The target is a U2A'/phosphoprotein 32 family A C-terminal domain-containing protein from Blastocystis: MRLTQDVIATARTYYNPLKQYSLDLRGLKIGIMENLGAANDQFDMIDLSDNSIAVVENIPKFNRLEMLILCNNLINRISSNLGANVPNCRELVFEEIEHLKDWINLSILSPIANLSLIDNPIESEPNFRARVVKLLPQLTVLNFKKVSQKDREEAANL

The starting binder, the first template, is: DKEEKAEKLKEKAKELIEASGLGLDVEDFDWDEVPLSEIVESIDDDEDFDELLKPVAMFAFRKILRRQR

In silico complex, binder last:
């Protein structure tokens, strides 16, 4: 399905448990992120879970956006200029992401404090936590668990 | 004491979900999907508890919300 202005205008909105104003774009068979300017800069969270998105891209200047949820998609790349458009996005939920070859692109985003990669084959990679912590030095939580001093020491030794 | 922290974390997450006002049944979620024992092992103080409460509540919330659709 194309992500059109009409799809965005009719999407559910709500306040999530953290009292964040949220846009619900889940389960719409979206293949390409596009037309998000139709949402305007009014959401704290956007949930794009359960689609077929391959590239995190084409987010307009959203100064308000703090949380981006992209679970159960086909993400293999993050656009290198995304951070300029979402300067306050500190929370990313990327469950079921199989190909994180663009780790450097993830580090271009604003300081990420909370990251979830739960149910992702990458969790079985050698030195998984240390590799993530090295790419994201501002990270405080990874997969429900606090980033420890041991995690940071292991990251420094890579 | 870890069991007590894990139960408190779960209860606080349920309170946040209920307070959202979306009519969600927090008891329909299988709380064994959240590794509470591992999570509370990383908690040293109240700031850690508050920081970890957020992803726990949001994980459960996403799962419950999916079931209602």
């Amino acid at each position: 399905m194309r992500l059109t202005q009409d799809v965005i205008a009719t999407a559910r909105t709500y306040y999530n448990p953290l009292k964040q104003y949220s846009l619900d774009l889940r389960g719409l068979k979206i293949g390409i992120m596009e037309n998000l300017g139709a949402a305007n800069d009014q959401f704290d969270m956007i949930d794009l879970s359960d689609n077929s998105i391959a590239v995190v891209e084409n987010i307009p200047k959203f100064n308000r956006l703090e949380m981006l949820i992209l679970c159960n998609n086909l993400i293999n790349r993050i656009s290198s200029n995304l951070g300029a458009n979402v300067p306050n996005c500190r929370e990313l939920v990327f469950e079921e992401i199989e190909h994180l070859k663009d780790w450097i692109n993830l580090s271009i985003l604003s300081p990420i404090a909370n990251l979830s990669l739960i149910d992702n084959p990458i969790e079985s990679e050698p030195n998984f936590r240390a590799r993530v912590v090295k790419l994201l030095p501002q990270l405080t939580v990874l997969n429900f668990k606090k980033v420890s001093q041991k995690d940071r020491e292991e990251a420094a030794n890579l | 004491d870890k069991e007590e922290k894990a139960e408190k974390l779960k209860e606080k997450a349920k309170e946040l979900i209920e307070a959202s006002g979306l009519g969600l049944d927090v008891e329909d979620f299988d709380w064994d999907e959240v590794p509470l024992s591992e999570i509370v092992e990383s908690i040293d103080d109240d700031e850690d508890f508050d920081e970890l409460l957020k992803p726990v509540a949001m994980f459960a919330f996403r799962k419950i919300l999916r079931r209602q659709r």

The target's site spans strands carrying Y14, M67, I69 and V93, and loops carrying P17, L18, R26, D50, E95, V141, F144 and K146. The binder meets it mainly through helix 3. All structures and outcomes here are computed predictions, untested by experiment. Replacements always refer to the binder.

## Positions 39, 51, 61 and 62

What do I39->A, E51->D, F61->W and R62->L do together? They bring a large predicted loss. W61 additionally reaches target M45, but L62 cannot keep the salt bridge to target E95. The shorter A39 only grazes target F144, and D51 gives up the hydrogen bond to target T140.

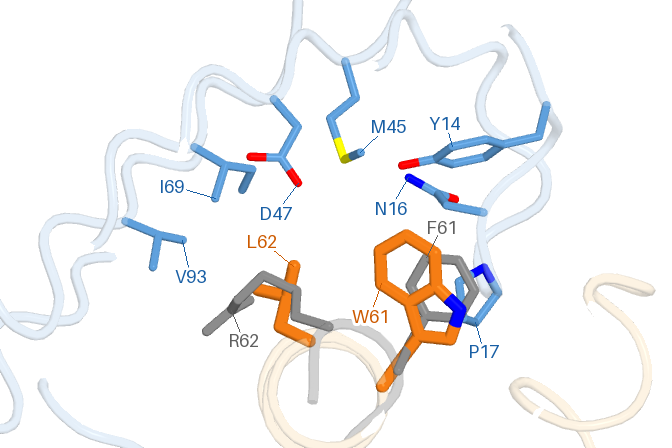
F61->W and R62->L near target Y14, P17, M45 and I69, with old side chains gray, new ones orange and target residues blue. The close-ups each come from a single predicted structure, whose polar contacts are dashed; a bond that most other predictions lack is treated as absent in the text.

## Positions 16 and 65

How does a variant with L16->F and L65->V fare? It shows a predicted loss. F16 settles against target L18, and V65 adds a backbone hydrogen bond to target R26. However, V65 no longer reaches target Y14, and binder I17 leaves target P17, which may outweigh the additions.

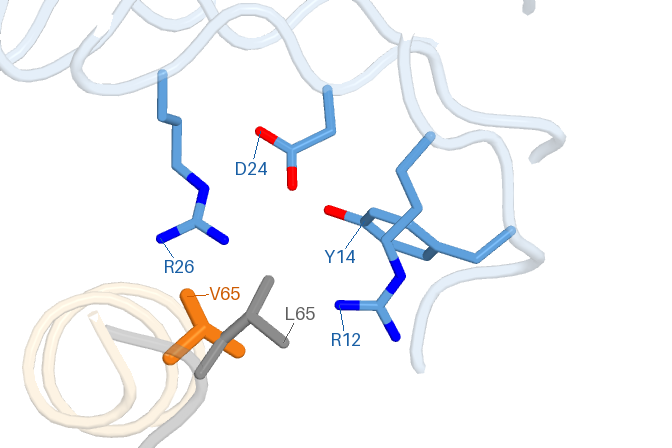
L65->V beside target Y14 and R26.

## Positions 58 and 61

What follows from M58->E and F61->L in helix 3? The predicted loss is large. E58 loses target N16 and P17 and puts a charge beside nonpolar L18 and M67, probably a poor match. L61 falls short of target Y14.

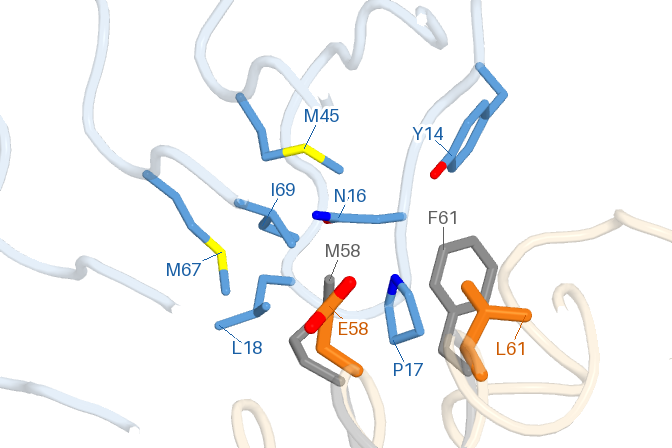
M58->E and F61->L among target Y14, P17, L18 and M67.

## Positions 22, 35, 38 and 52

How do L22->F, P35->R, E38->L and L52->Y combine? A large loss is predicted. F22 adds target R12, and R35 pairs with target D119 and E123, while L38 makes no lasting contact. But positions 35 and 39 release target F144, Y52 leaves target V141, and binder D48 loses target K146. The new salt bridges apparently cannot compensate.

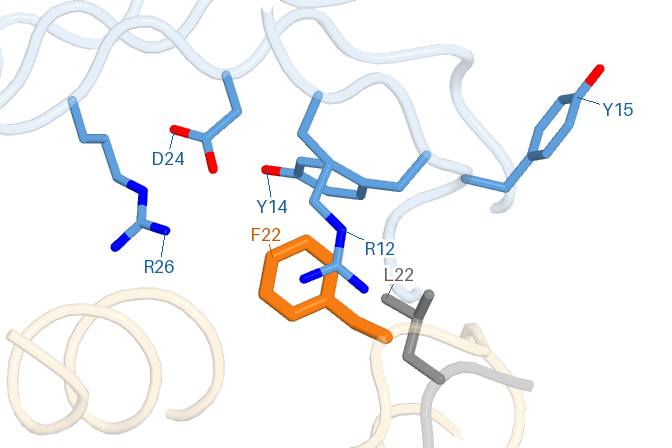
L22->F near target R12 and Y14.

## Positions 38, 42, 58 and 69

What happens with E38->L, S42->G, M58->P and R69->A? The result is a large predicted loss. The binder cannot be placed reliably, so there are no new contacts to read. Proline may disrupt helix 3 where M58 lay against target P17, L18 and M67, and glycine may loosen helix 2.

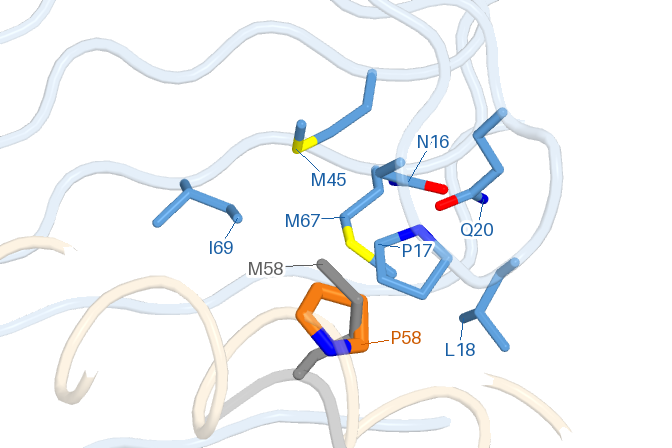
M58->P facing target P17, L18 and M67.

## Positions 42 and 51

What comes of S42->Q and E51->L? They give a predicted gain and become part of the template. Like serine, Q42 hydrogen-bonds to the backbone of target K146, but its longer side chain also reaches the F144 backbone and rests against K145. L51 trades the hydrogen bond to target T140 for contact with K146, keeping V141. Leucine plausibly suits lysine's nonpolar stem, though either replacement could drive the gain.

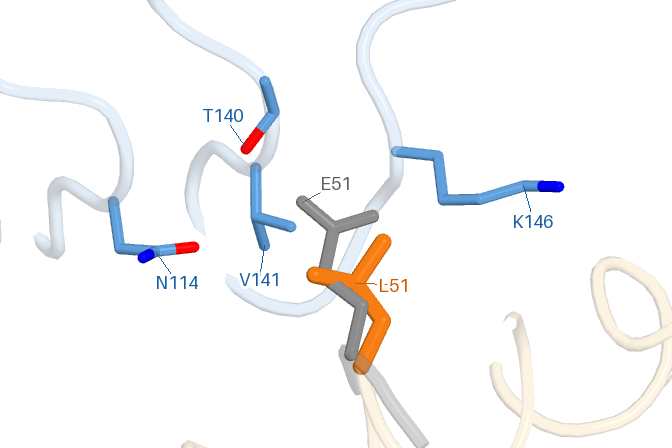
E51->L beside target T140, V141 and K146.

## Positions 54, 62, 65 and 69

Where do K54->M, R62->L, L65->M and R69->F lead? They lead to a predicted loss. M65 reaches target Y14, and F69 removes a positive charge near target R26. Yet M54 forfeits a salt bridge to target E91, and L62 loses target E95 and V93. Those charge pairs may be worth more than the added nonpolar contact.

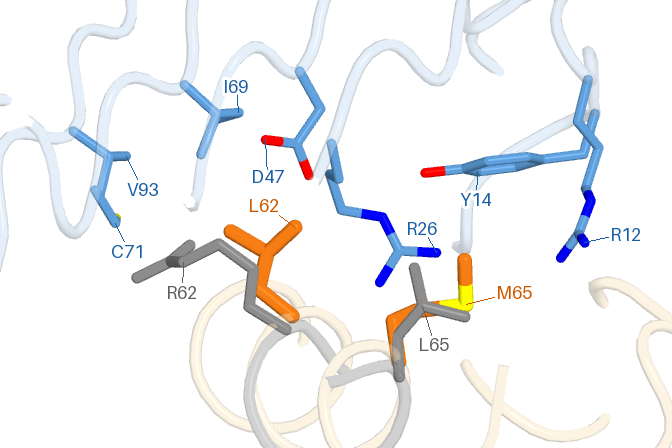
L65->M and R62->L near target Y14, R26, I69 and V93.

## Positions 16 and 69

Do L16->W and R69->A shift the prediction? It is essentially unchanged, and the template stays. W16 adds target L18 to its contact with P17. A69 removes the like charge near target R26, along with most of that contact, so the effects may be small or may cancel.

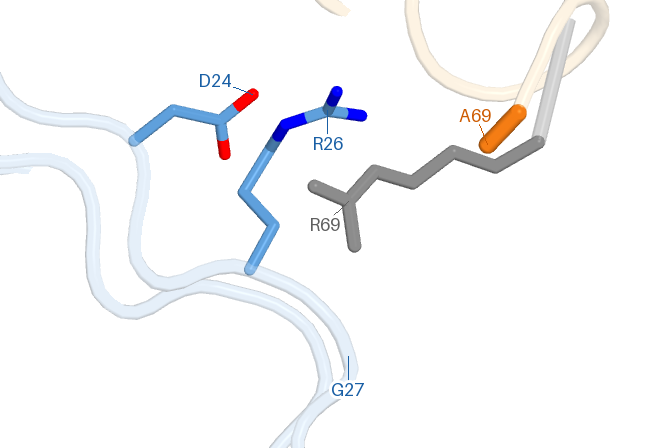
R69->A beside target R26.

## Positions 38, 39, 56 and 59

What about E38->S, I39->M, V56->G and F59->E? This variant suffers a large predicted loss. Position 38 stays out of contact, while M39 and G56 largely abandon target F144. E59 keeps F144 but loses target I118 and E95, whose charge may repel it. The nonpolar cover around F144 seems to matter.

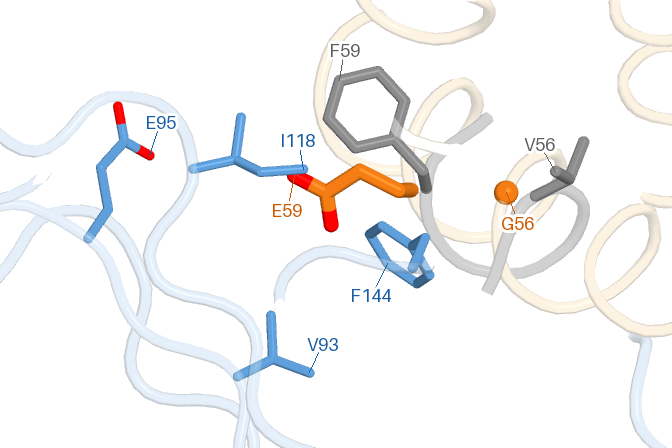
F59->E and V56->G near target E95, I118 and F144.

## Positions 20, 52, 59 and 62

What is the effect of S20->I, L52->V, F59->L and R62->I? It is a large predicted loss. I20 sits more closely on target N16 and P17, but the smaller helix 3 side chains all lose partners. V52 leaves target V141 and K146, L59 retains only target F144, and I62 only target I69.

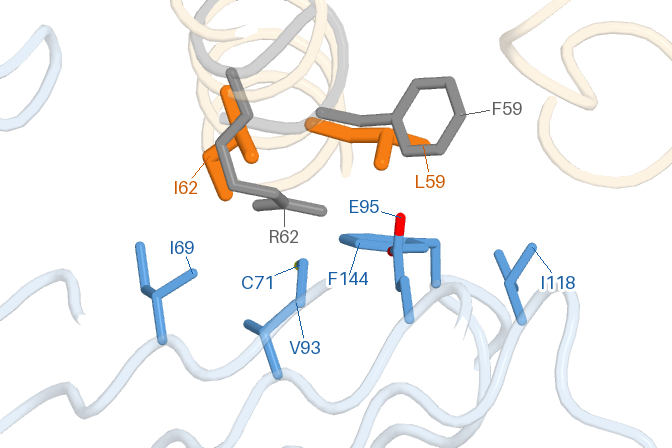
R62->I and F59->L facing target I69, V93, E95 and F144.

## Positions 16, 20, 35 and 51

How does the template respond to L16->Y, S20->I, P35->G and L51->E? It takes a large predicted loss. Y16 and I20 add contact around target P17, but G35 lets go of target F144. E51 recovers its hydrogen bond to target T140 while losing K146. This fits a preference for leucine at 51, without isolating it.

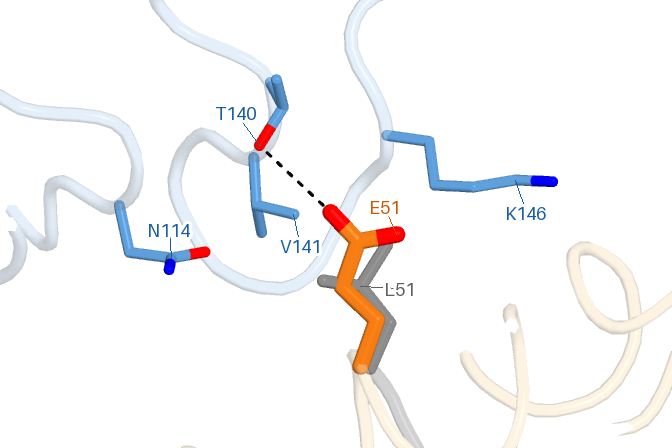
L51->E near target T140, V141 and K146.

## Positions 52 and 62

What results from L52->K and R62->Q? The prediction is a large loss. K52 hydrogen-bonds to the backbone of target F144 but no longer lies against V141 and K146, and binder Q42 loses hydrogen bonds there. Neutral Q62 keeps target I69 without V93 or the E95 salt bridge, suggesting that polarity alone cannot replace arginine.

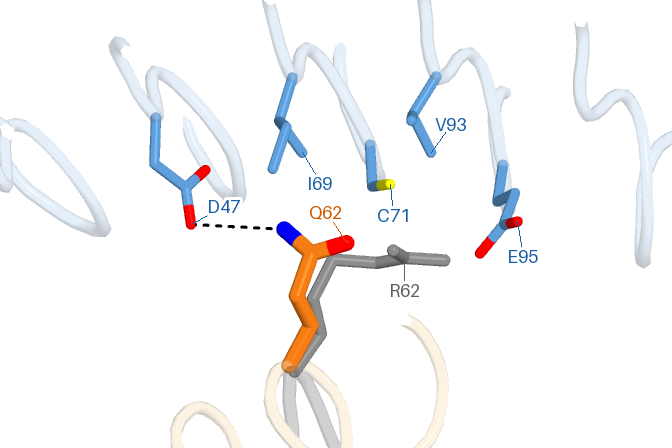
R62->Q beside target I69, V93 and E95.

## Positions 42 and 51 again

How do Q42->M and L51->R compare with the template? They produce a large predicted loss. M42 touches target K145 and K146 but lacks the amide that hydrogen-bonded to the target backbone. R51 puts a positive charge near K146, and that repulsion may explain why binder D48 and L52 also lose this lysine.

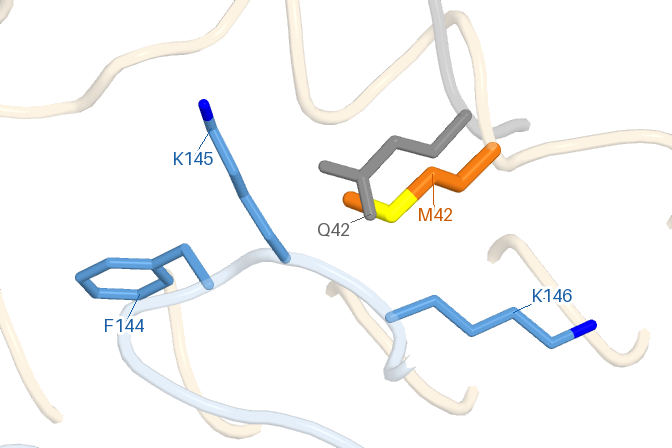
Q42->M alongside target F144, K145 and K146.

## Positions 20, 59, 64 and 69

What do S20->T, F59->Y, I64->L and R69->Q yield? They yield a predicted gain, and all enter the template. Q69 replaces a like charge near target R26 with hydrogen bonds to R26 and D50. T20 fits against target N16 and P17, Y59 keeps target E95 and F144 but loses I118, and L64 stays off the interface. Since A69 also removed the charge and its variant did not gain, the hydrogen bonds may matter, though no replacement is isolated.

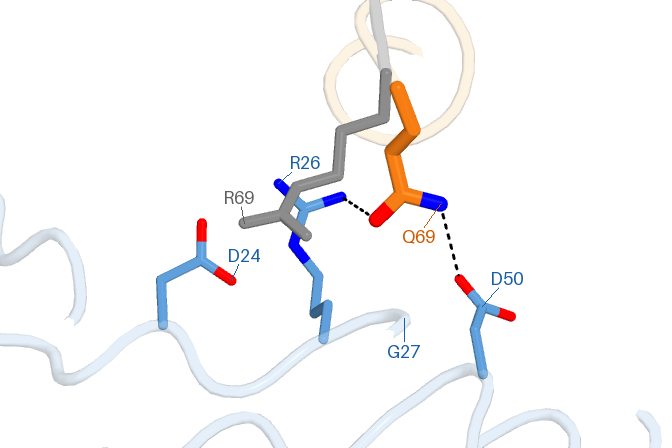
R69->Q near target R26 and D50.

## Positions 42 and 62

What do the bulky Q42->W and R62->W bring? The outcome is a large predicted loss. W42 lies along target K145, K146 and S148 without glutamine's hydrogen bonds. W62 finds target D47, S49 and C71 but abandons I69, V93 and E95. The new contacts appear to be poor substitutes.

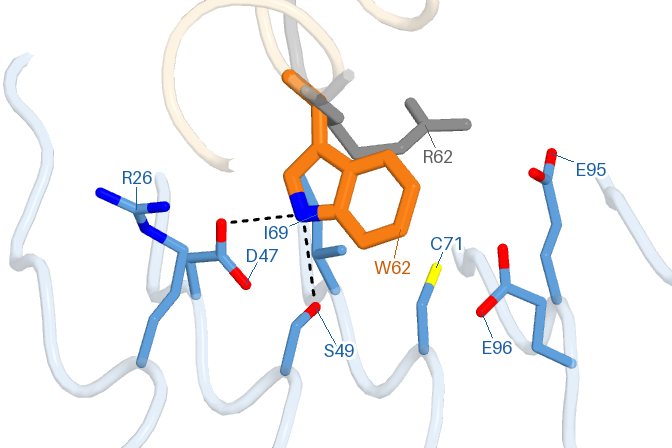
R62->W among target D47, S49, I69, C71 and E95.

## Positions 22 and 66

How does a variant with L22->A and R66->H perform? A predicted loss follows. A22 is too short to cover target Y14. Histidine, shorter than arginine and mostly neutral, keeps a hydrogen bond to target D50 in place of salt bridges to D50 and E96.

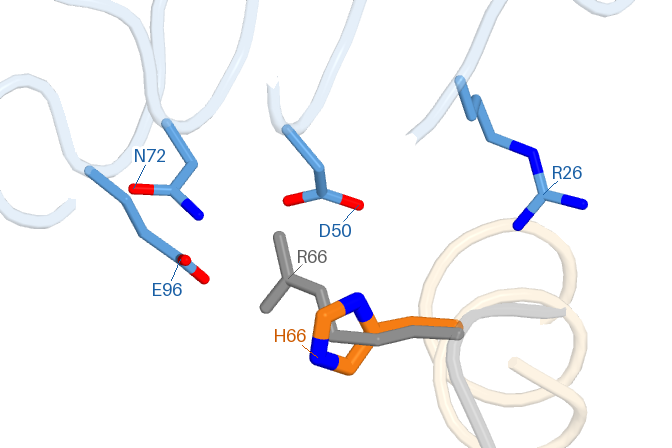
R66->H near target D50 and E96.

## The resulting design

The best design overall carries S20->T, S42->Q, E51->L, F59->Y, I64->L and R69->Q, with a predicted gain over the start and a confidently modelled interface. Its sequence is: DKEEKAEKLKEKAKELIEATGLGLDVEDFDWDEVPLSEIVEQIDDDEDFDLLLKPVAMYAFRKLLRRQQ

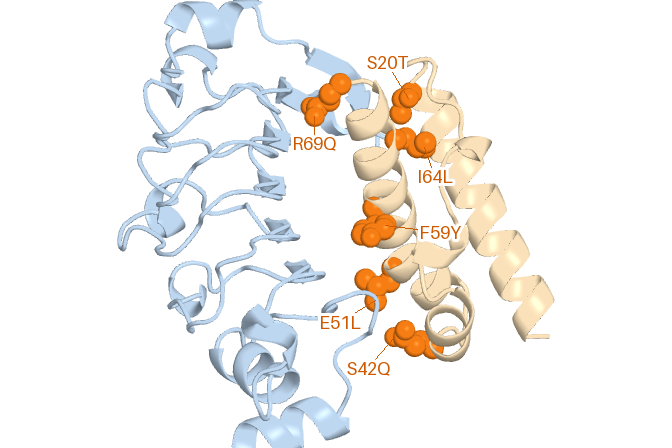
The final complex, with the target pale blue, the binder pale orange and side chains that differ from the start as orange spheres.

## What this target wants

Because replacements came in groups, preferences at single positions are inferences. The predictions favor nonpolar cover for target F144 from binder P35, I39, P55, V56 and an aromatic residue at 59. Binder M58, F61, L22 and L65 cover the stretch from target Y14 to L18. Around target V141 and K146, the favored arrangement is leucine at 51 and 52, an acidic D48, and glutamine at 42 to hydrogen-bond with the backbone.

Binder arginines at 62 and 66 suit target E95, D50 and E96, and every variant replacing either shows a predicted loss. Neutral, polar Q69 suits target R26. The predictions disfavor shrinking the side chains around target F144, adding positive charge beside target K146, putting acids at binder 58 or 59, and placing proline at 58.